Client: The target is an enzyme of heme biosynthesis from Cytophagales, possibly just one domain of it: METTNSRLTQLLSFYEEDPNDPFTLYALAMEYRPTDTGKARFFYEKLMAEHPEYVGTYYHAASLYLQLEEPELAQQAYQKGMQVSRQSGQLHAFSELQQAYNKMMGLDYEDD

The starting nanobody is: EVQLVESGGGLVQAGGSLRLSCVASGITLKNNLNAWYRQPPGNERDWVATIFLKDTLYADSVKGRFTVSRDNAKNTLYLQMNSLEPEDTATYYCWDPDNDIWGQGTLVTVSS

Modelled complex:
């Protein structure tokens, strides 16, 4: 049970050395996600503000917003992620974001 | 007892500046996530700014005009508000999510 605390300590050390590294910010968000959704949210929002091109953020940020009962923010995160992934030609990421967005909005129904 | 007490609100002319303070007792603000919110008359509370570790985040409507900071020796959170607009009129609250406590608020009225 000490492994999570040790990893968080290591990530915070990387953050102190380079607070704007998008991989570190992403890893901190993922590490905080299970125990402190407010801190996870902070790092996802930092990523979206400072590294909007980091496409991996948007799916997880939107998922967290839904967990926090913030569906309008989830919608905005999915929409931004779809915009960024389409403009950068990341069609797999675009498809995954669009599918999640459609499911949230009730625009798509899968029987299969 | 855990308390947050805001101060520094008042009446100010558009274009003016104010600095709000939030003094914490019973908890330590150092390196924690803390936020400023505001509630315009007749509306819901809106997020304004968050500070965590070495980073800050701001709502788009205040970015570039407001600055959040913390003085760990005084256990005090600050919100410096510049270039105030009538739309900034609200009761301003500080929030500590770890303890889920809010201050009583300080009223800022910005006249045209």
């Amino acid at each position: 049970m000490e492994t999570t605390n040790s990893r968080l300590t290591q990530l915070l050390s990387f953050y102190e050395e380079d607070p704007n590294d998008p991989f570190t910010l992403y890893a901190l968000a993922m590490e905080y996600r299970p125990t402190d959704t407010g801190k996870a949210r902070f790092f996802y929002e930092k990523l979206m503000a400072e590294h909007p091109e980091y496409v991996g953020t948007y799916y997880h940020a939107a998922s967290l917003y839904l967990q926090l009962e913030e569906p309008e923010l989830a919608q905005q995160a999915y929409q931004k992620g779809m915009q960024v992934s389409r403009q950068s030609g990341q069609l797999h990421a675009f498809s995954e974001l669009q599918q999640a967005y459609n499911k949230m909005m009730g625009l798509d129904y899968e029987d299969d | 007892e855990v308390q947050l007490v805001e101060s520094g609100g008042g009446l100010v002319q558009a274009g003016g500046s104010l600095r709000l303070s939030c003094v914490a007792s019973g908890i330590t603000l150092k390196n924690n996530l803390n936020a400023w919110y505001r509630q315009p008359p007749g509306n819901e509370r809106d997020w304004v700014a968050t500070i965590f570790l070495k980073d800050t985040l701001y709502a788009d409507s205040v970015k570039g005009r407001f600055t959040v900071s913390r003085d760990n020796a005084k256990n005090t959170l600050y919100l410096q508000m510049n270039s105030l607009e009538p739309e900034d009129t609200a009761t301003y609250y500080c929030w500590d999510p770890d303890n889920d406590i809010w201050g009583q608020g300080t009223l800022v009225t910005v006249s045209s």

Where do they meet?

Consultant: On a mostly helical surface. Numbering sequentially along each chain, the binder's CDR2 lies against target Tyr15, Glu16, Tyr32, Lys39, Phe42, Phe43, Glu45 and Lys46, while CDR1 and CDR3 also reach Lys39. All structures and binding effects here are computed estimates, untested by experiment.

Client: True or false: T50L would cost the binder some of its binding.

Consultant: True, the predicted loss is large. Binder Thr50, in CDR2, rests against target Phe42, and with leucine no reliable pose emerges. The longer side chain may not fit beside that ring.

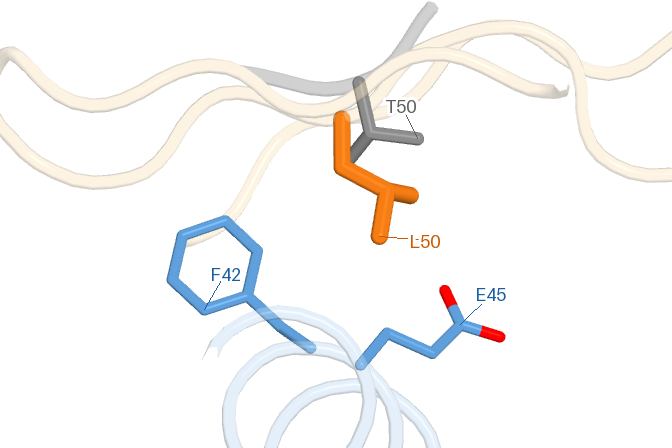
T50L near target Phe42 and Glu45, with the old side chain gray, the new one orange and target residues blue. Only one of the repeated predictions is pictured each time, with dashes for its possible hydrogen bonds; the discussion ignores those that don't recur across predictions.

Client: Assuming the F52E variant were built, would it beat the starting design?

Consultant: Probably not; it is predicted to fall far short. Binder Phe52 packs against target Tyr32, Lys39, Phe42 and Phe43. Glutamate yields no dependable complex, presumably because it puts a charge where a ring fills a largely aromatic patch.

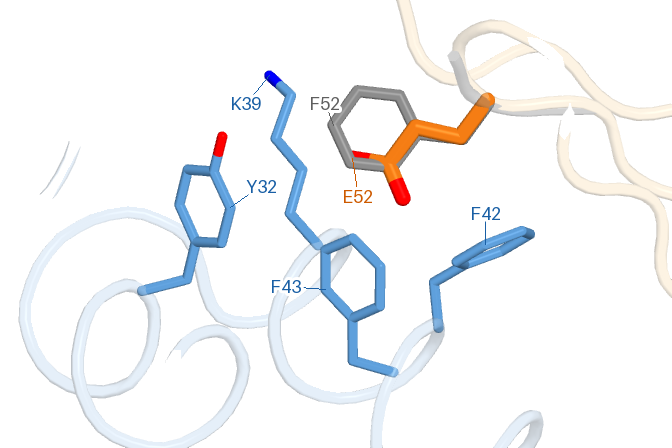
F52E overlaid on the earlier pose, with target Tyr32, Lys39, Phe42 and Phe43.

Client: Would T56D compromise the binder's hold?

Consultant: Unlikely; the modeled hold tightens, making this the running best. Binder Thr56, in CDR2, only grazes target Phe42, and aspartate also brushes Lys46. A negative charge near that lysine may help, but these faint contacts hardly explain the gain, especially as binder Asp98 loses its salt bridge to target Lys39.

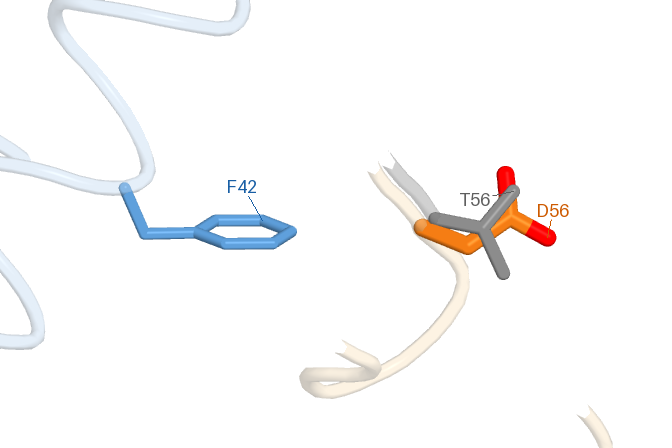
T56D beside target Phe42.

Client: True or false: adding D55S would cost some binding.

Consultant: False; predicted binding improves, and the substitution is carried forward. Serine keeps binder Asp55's hydrogen bonds to target Tyr15 but gives up packing on that ring and a salt bridge to Lys46. Binder Asp56 takes over that bridge, Asp98 regains target Lys39, and Lys54 reaches target Pro19, though binder Leu33 slips off Lys39. Removing one of two adjacent negative charges may let the loop settle.

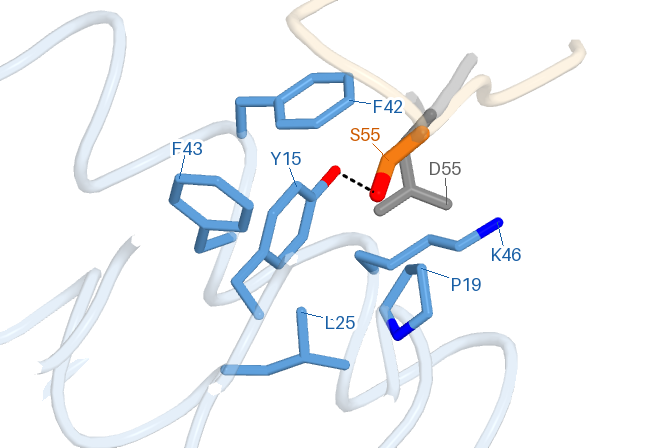
D55S among target Tyr15, Pro19, Leu25, Phe42, Phe43 and Lys46.

Client: If T50F were built, would it outdo the running best?

Consultant: Probably not; predicted binding is far poorer. The binder threonine's contact with target Phe42 gives way to no credible pose at all. Leucine does the same, which suggests there is little room here.

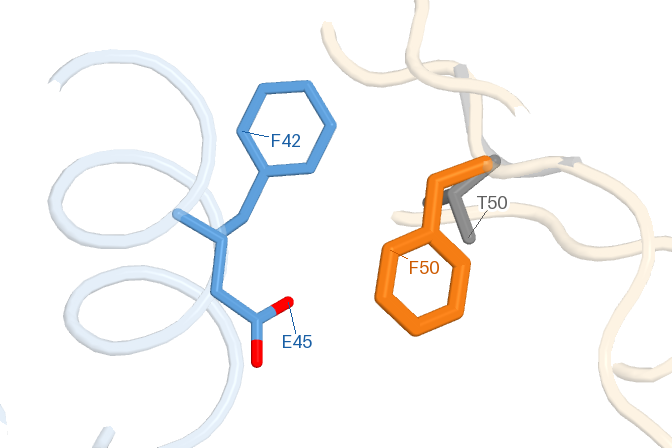
T50F overlaid on the earlier pose, with target Phe42 and Glu45.

Client: Is L53T likely to loosen the hold?

Consultant: Yes, severely, by the predictions. Binder Leu53, in CDR2, packs against target Tyr15, and the threonine variant finds no convincing placement. A shorter, more polar side chain probably cannot cover that ring as well.

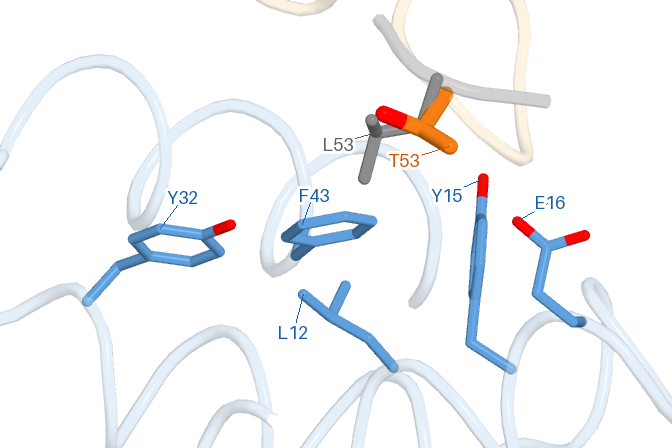
L53T overlaid on the earlier pose, with target Leu12, Tyr15, Glu16, Tyr32 and Phe43.

Client: True or false: K54I would sacrifice some binding.

Consultant: True, a great deal is predicted to go. Isoleucine still touches target Tyr15, Glu16 and Pro19, but lacks binder Lys54's salt bridge to Glu16 and backbone hydrogen bond to Tyr15. The salt bridges from binder Asp56 and Asp98 also disappear, while binder Asn31 gains a backbone hydrogen bond to target Lys39. Packing alone seems insufficient here.

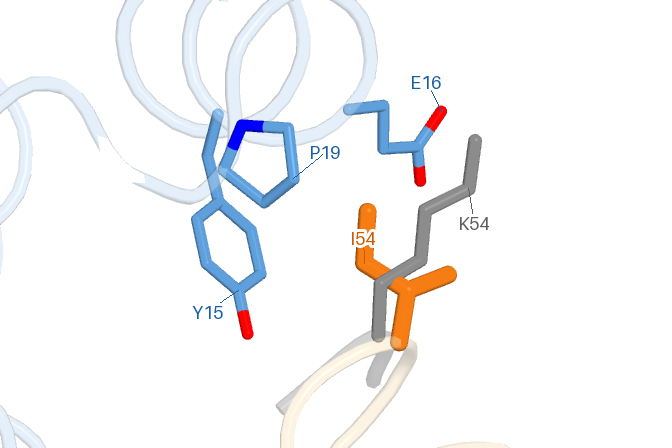
K54I against target Tyr15, Glu16 and Pro19.

Client: Assuming P97Y were built, would it beat the running best?

Consultant: Most likely, yes; predicted binding rises, and it becomes the running best. Binder Pro97, in CDR3, has no consistent contact. Tyrosine packs against target Asp36, Gly38 and Lys39, hydrogen bonding to Asp36 and the Gly38 backbone. Binder Leu33 returns to target Lys39, and binder Asp98 no longer sits near the like-charged Asp36. The gain may come from engaging more of the target, or from relieving proline's backbone constraint.

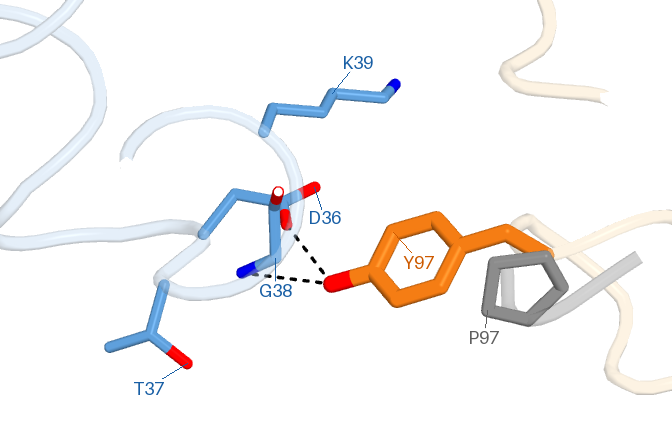
P97Y beside target Asp36, Thr37, Gly38 and Lys39.

Client: Would L33E compromise the hold?

Consultant: Yes, the modeled hold weakens. Binder Leu33, in CDR1, packs on target Lys39 and Phe42, whereas glutamate keeps only Phe42 and forms no salt bridge. The position seems to suit a hydrocarbon lying along the lysine's nonpolar stem more than an opposite charge.

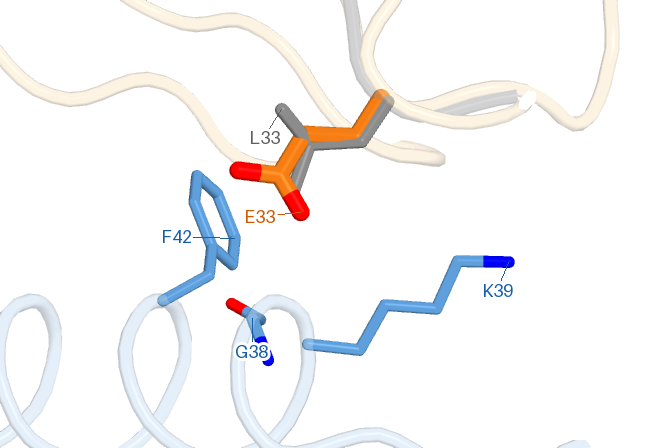
L33E near target Gly38, Lys39 and Phe42.

Client: True or false: L53I would cost some binding.

Consultant: True, predicted binding drops. Isoleucine packs on target Tyr15 as the binder's leucine does, and binder Phe52 even gains a backbone hydrogen bond to that tyrosine, so the contacts don't explain it. Branching next to the backbone, shared with threonine, may suit this loop poorly.

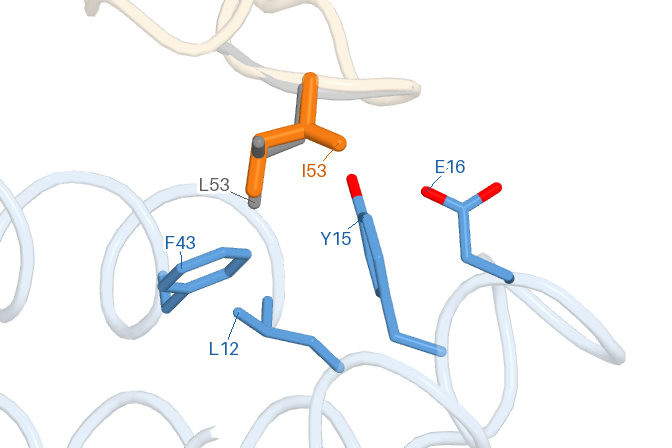
L53I near target Leu12, Tyr15, Glu16 and Phe43.

Client: Supposing D56W were made, would it bind better than the running best?

Consultant: Probably not; they are predicted to be about even, so aspartate stays. Tryptophan keeps binder Asp56's backbone hydrogen bond to target Lys46 and drops the salt bridge. That bridge therefore looks dispensable, and the position appears to accept very different side chains.

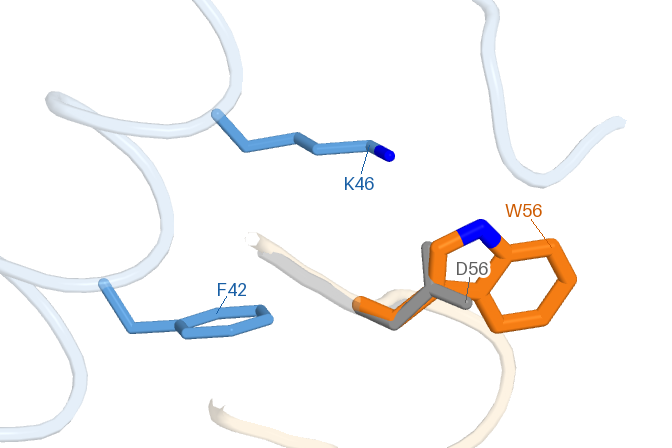
D56W beside target Phe42 and Lys46.

Client: Would L33D put the hold at risk?

Consultant: Yes, a large loss is expected. The binder leucine's packing on target Lys39 and Phe42 disappears, and the nanobody adopts a different pose, with aspartate just skimming target Phe23 and Tyr26. Shorter than glutamate, it presumably offers even less nonpolar surface to the original site.

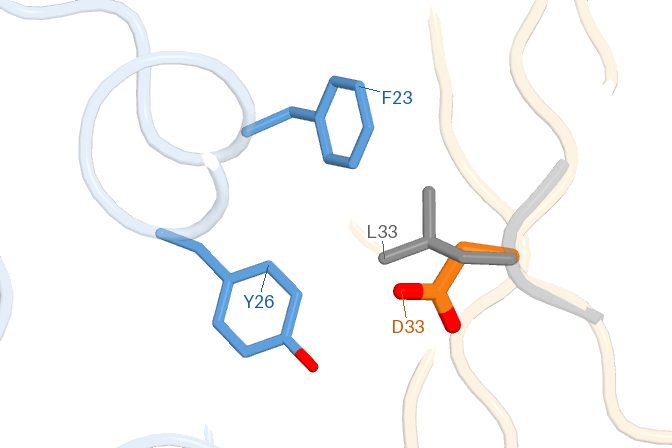
L33D with the old binder overlaid on the new pose, near target Phe23 and Tyr26.

Client: True or false: Y97E would give up some binding.

Consultant: False; predicted binding is about the same, and tyrosine stays. Glutamate trades binder Tyr97's packing and hydrogen bonds for a salt bridge to target Lys39. Both it and binder Asp98 now sit close to the negative target Asp36, so attraction and repulsion may roughly balance.

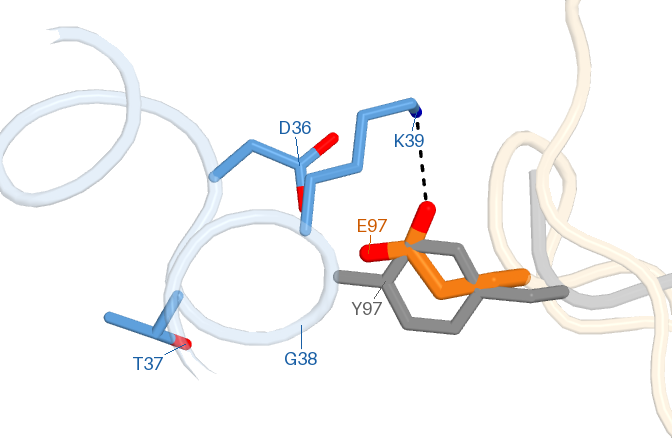
Y97E beside target Asp36, Thr37, Gly38 and Lys39.

Client: Assuming Y97H were built, would it beat the running best?

Consultant: Probably not; the predictions put them about level, and tyrosine is kept. Histidine preserves the binder's hydrogen bond to target Asp36 and packing on Asp36 and Lys39, but loses Gly38. Those Gly38 contacts seem optional, and several polar side chains can apparently serve here.

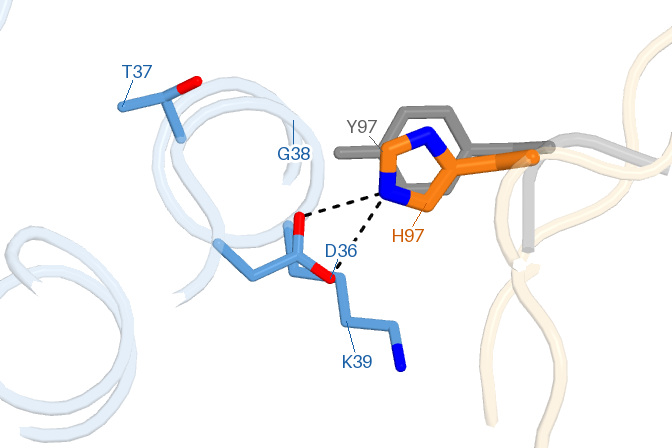
Y97H beside target Asp36, Thr37, Gly38 and Lys39.

Client: Would S55L weaken the hold?

Consultant: Yes, it is predicted to. Leucine adds packing on target Tyr15 and Phe43 but forfeits both of binder Ser55's hydrogen bonds to Tyr15. Binder Leu53 gains Phe43 too, while binder Lys54 loses its packing on target Tyr15, Glu16 and Pro19. The extra bulk probably displaces the neighboring lysine.

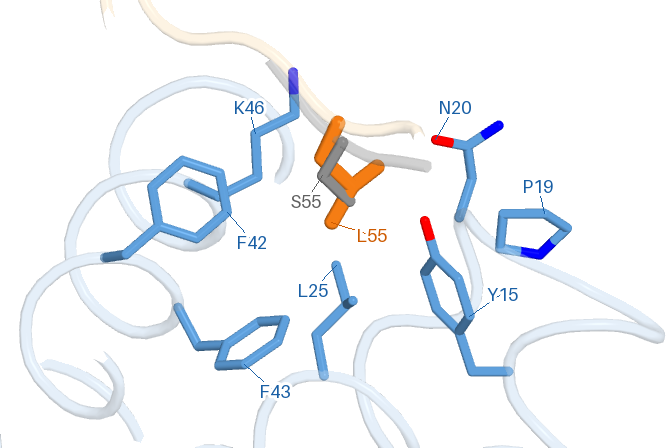
S55L among target Tyr15, Pro19, Asn20, Leu25, Phe42, Phe43 and Lys46.

Client: True or false: L53K would cost some binding.

Consultant: True, and the predicted cost is heavy. Where binder Leu53 lies against target Tyr15, lysine leaves no trustworthy pose. With threonine and isoleucine also falling short, this spot seems to need both leucine's nonpolar character and its shape.

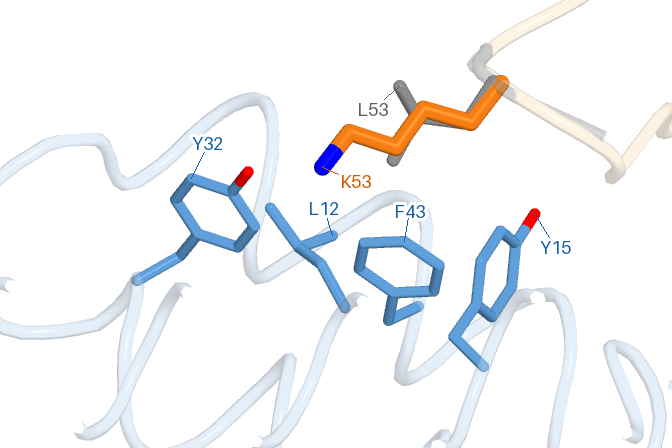
L53K overlaid on the earlier pose, with target Leu12, Tyr15, Tyr32 and Phe43.

Client: If L33K were built, would it surpass the running best?

Consultant: Probably not; it is expected to bind far worse, with no well-defined complex. Lysine replaces the binder leucine's packing on target Lys39 and Phe42 with a charge that Lys39 could repel. Since both acids also do worse, charge of either sign looks unwelcome.

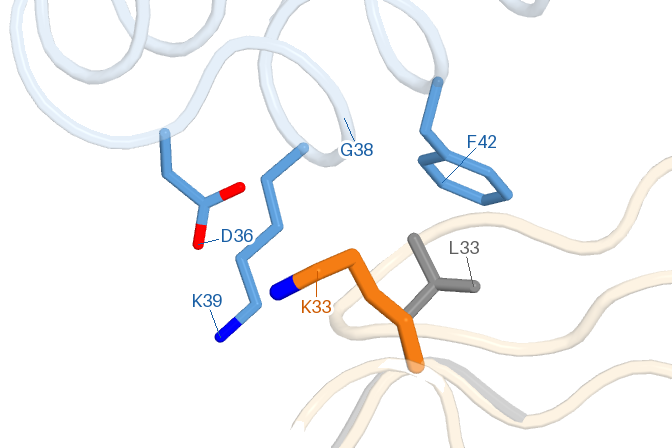
L33K overlaid on the earlier pose, with target Asp36, Gly38, Lys39 and Phe42.

Client: Would L57D compromise the hold?

Consultant: Yes, the computed hold slackens. Binder Leu57, in CDR2, packs against target Phe42, Glu45 and Lys46. Aspartate loses all of that and sits near the like-charged Glu45, while binder Ser55 loses its packing on target Lys46. Lost packing and repulsion probably both contribute.

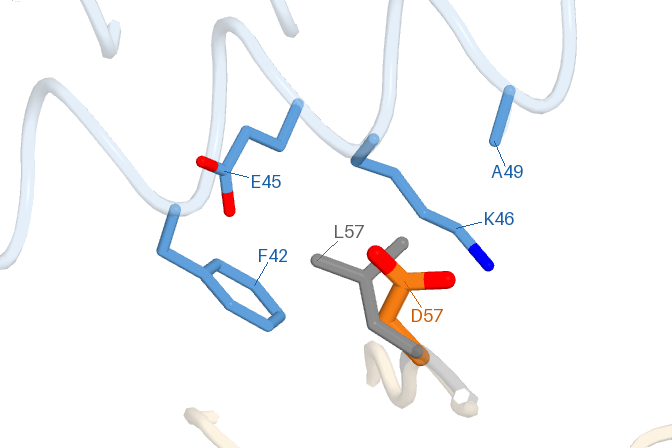
L57D near target Phe42, Glu45, Lys46 and Ala49.

Client: Which design comes out best overall?

Consultant: D55S/T56D/P97Y, with a confidently modeled interface and predicted binding far better than the start: EVQLVESGGGLVQAGGSLRLSCVASGITLKNNLNAWYRQPPGNERDWVATIFLKSDLYADSVKGRFTVSRDNAKNTLYLQMNSLEPEDTATYYCWDYDNDIWGQGTLVTVSS

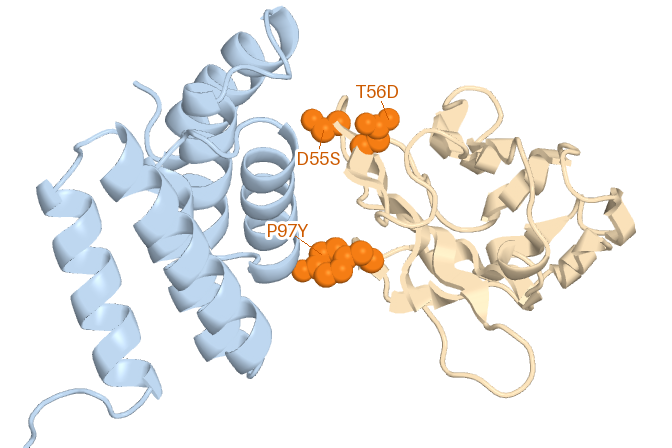
The final complex, with the target pale blue, the binder pale orange and side chains that differ from the start as orange spheres.

Client: So what does this target want from a binder?

Consultant: The predictions favor nonpolar packing around target Phe42 and Tyr15, edged with polar contacts. On the binder, that means aromatic Phe52 against the target's aromatic patch, Leu33 and Leu57 on Phe42 and the neighboring lysines, Leu53 on Tyr15, and a compact Thr50. They also favor binder Lys54 pairing with target Glu16, and a small, neutral Ser55 hydrogen bonding to target Tyr15.

Binder positions 56 and 97 allow more choice: aspartate or tryptophan at 56, and tyrosine, histidine or glutamate rather than proline at 97, facing target Asp36 and Lys39. The predictions argue against bulk at binder positions 50 and 55, replacing Leu53 or Lys54, and putting charge at 33, 52 or 57, even where a nearby target lysine seems to invite an acid.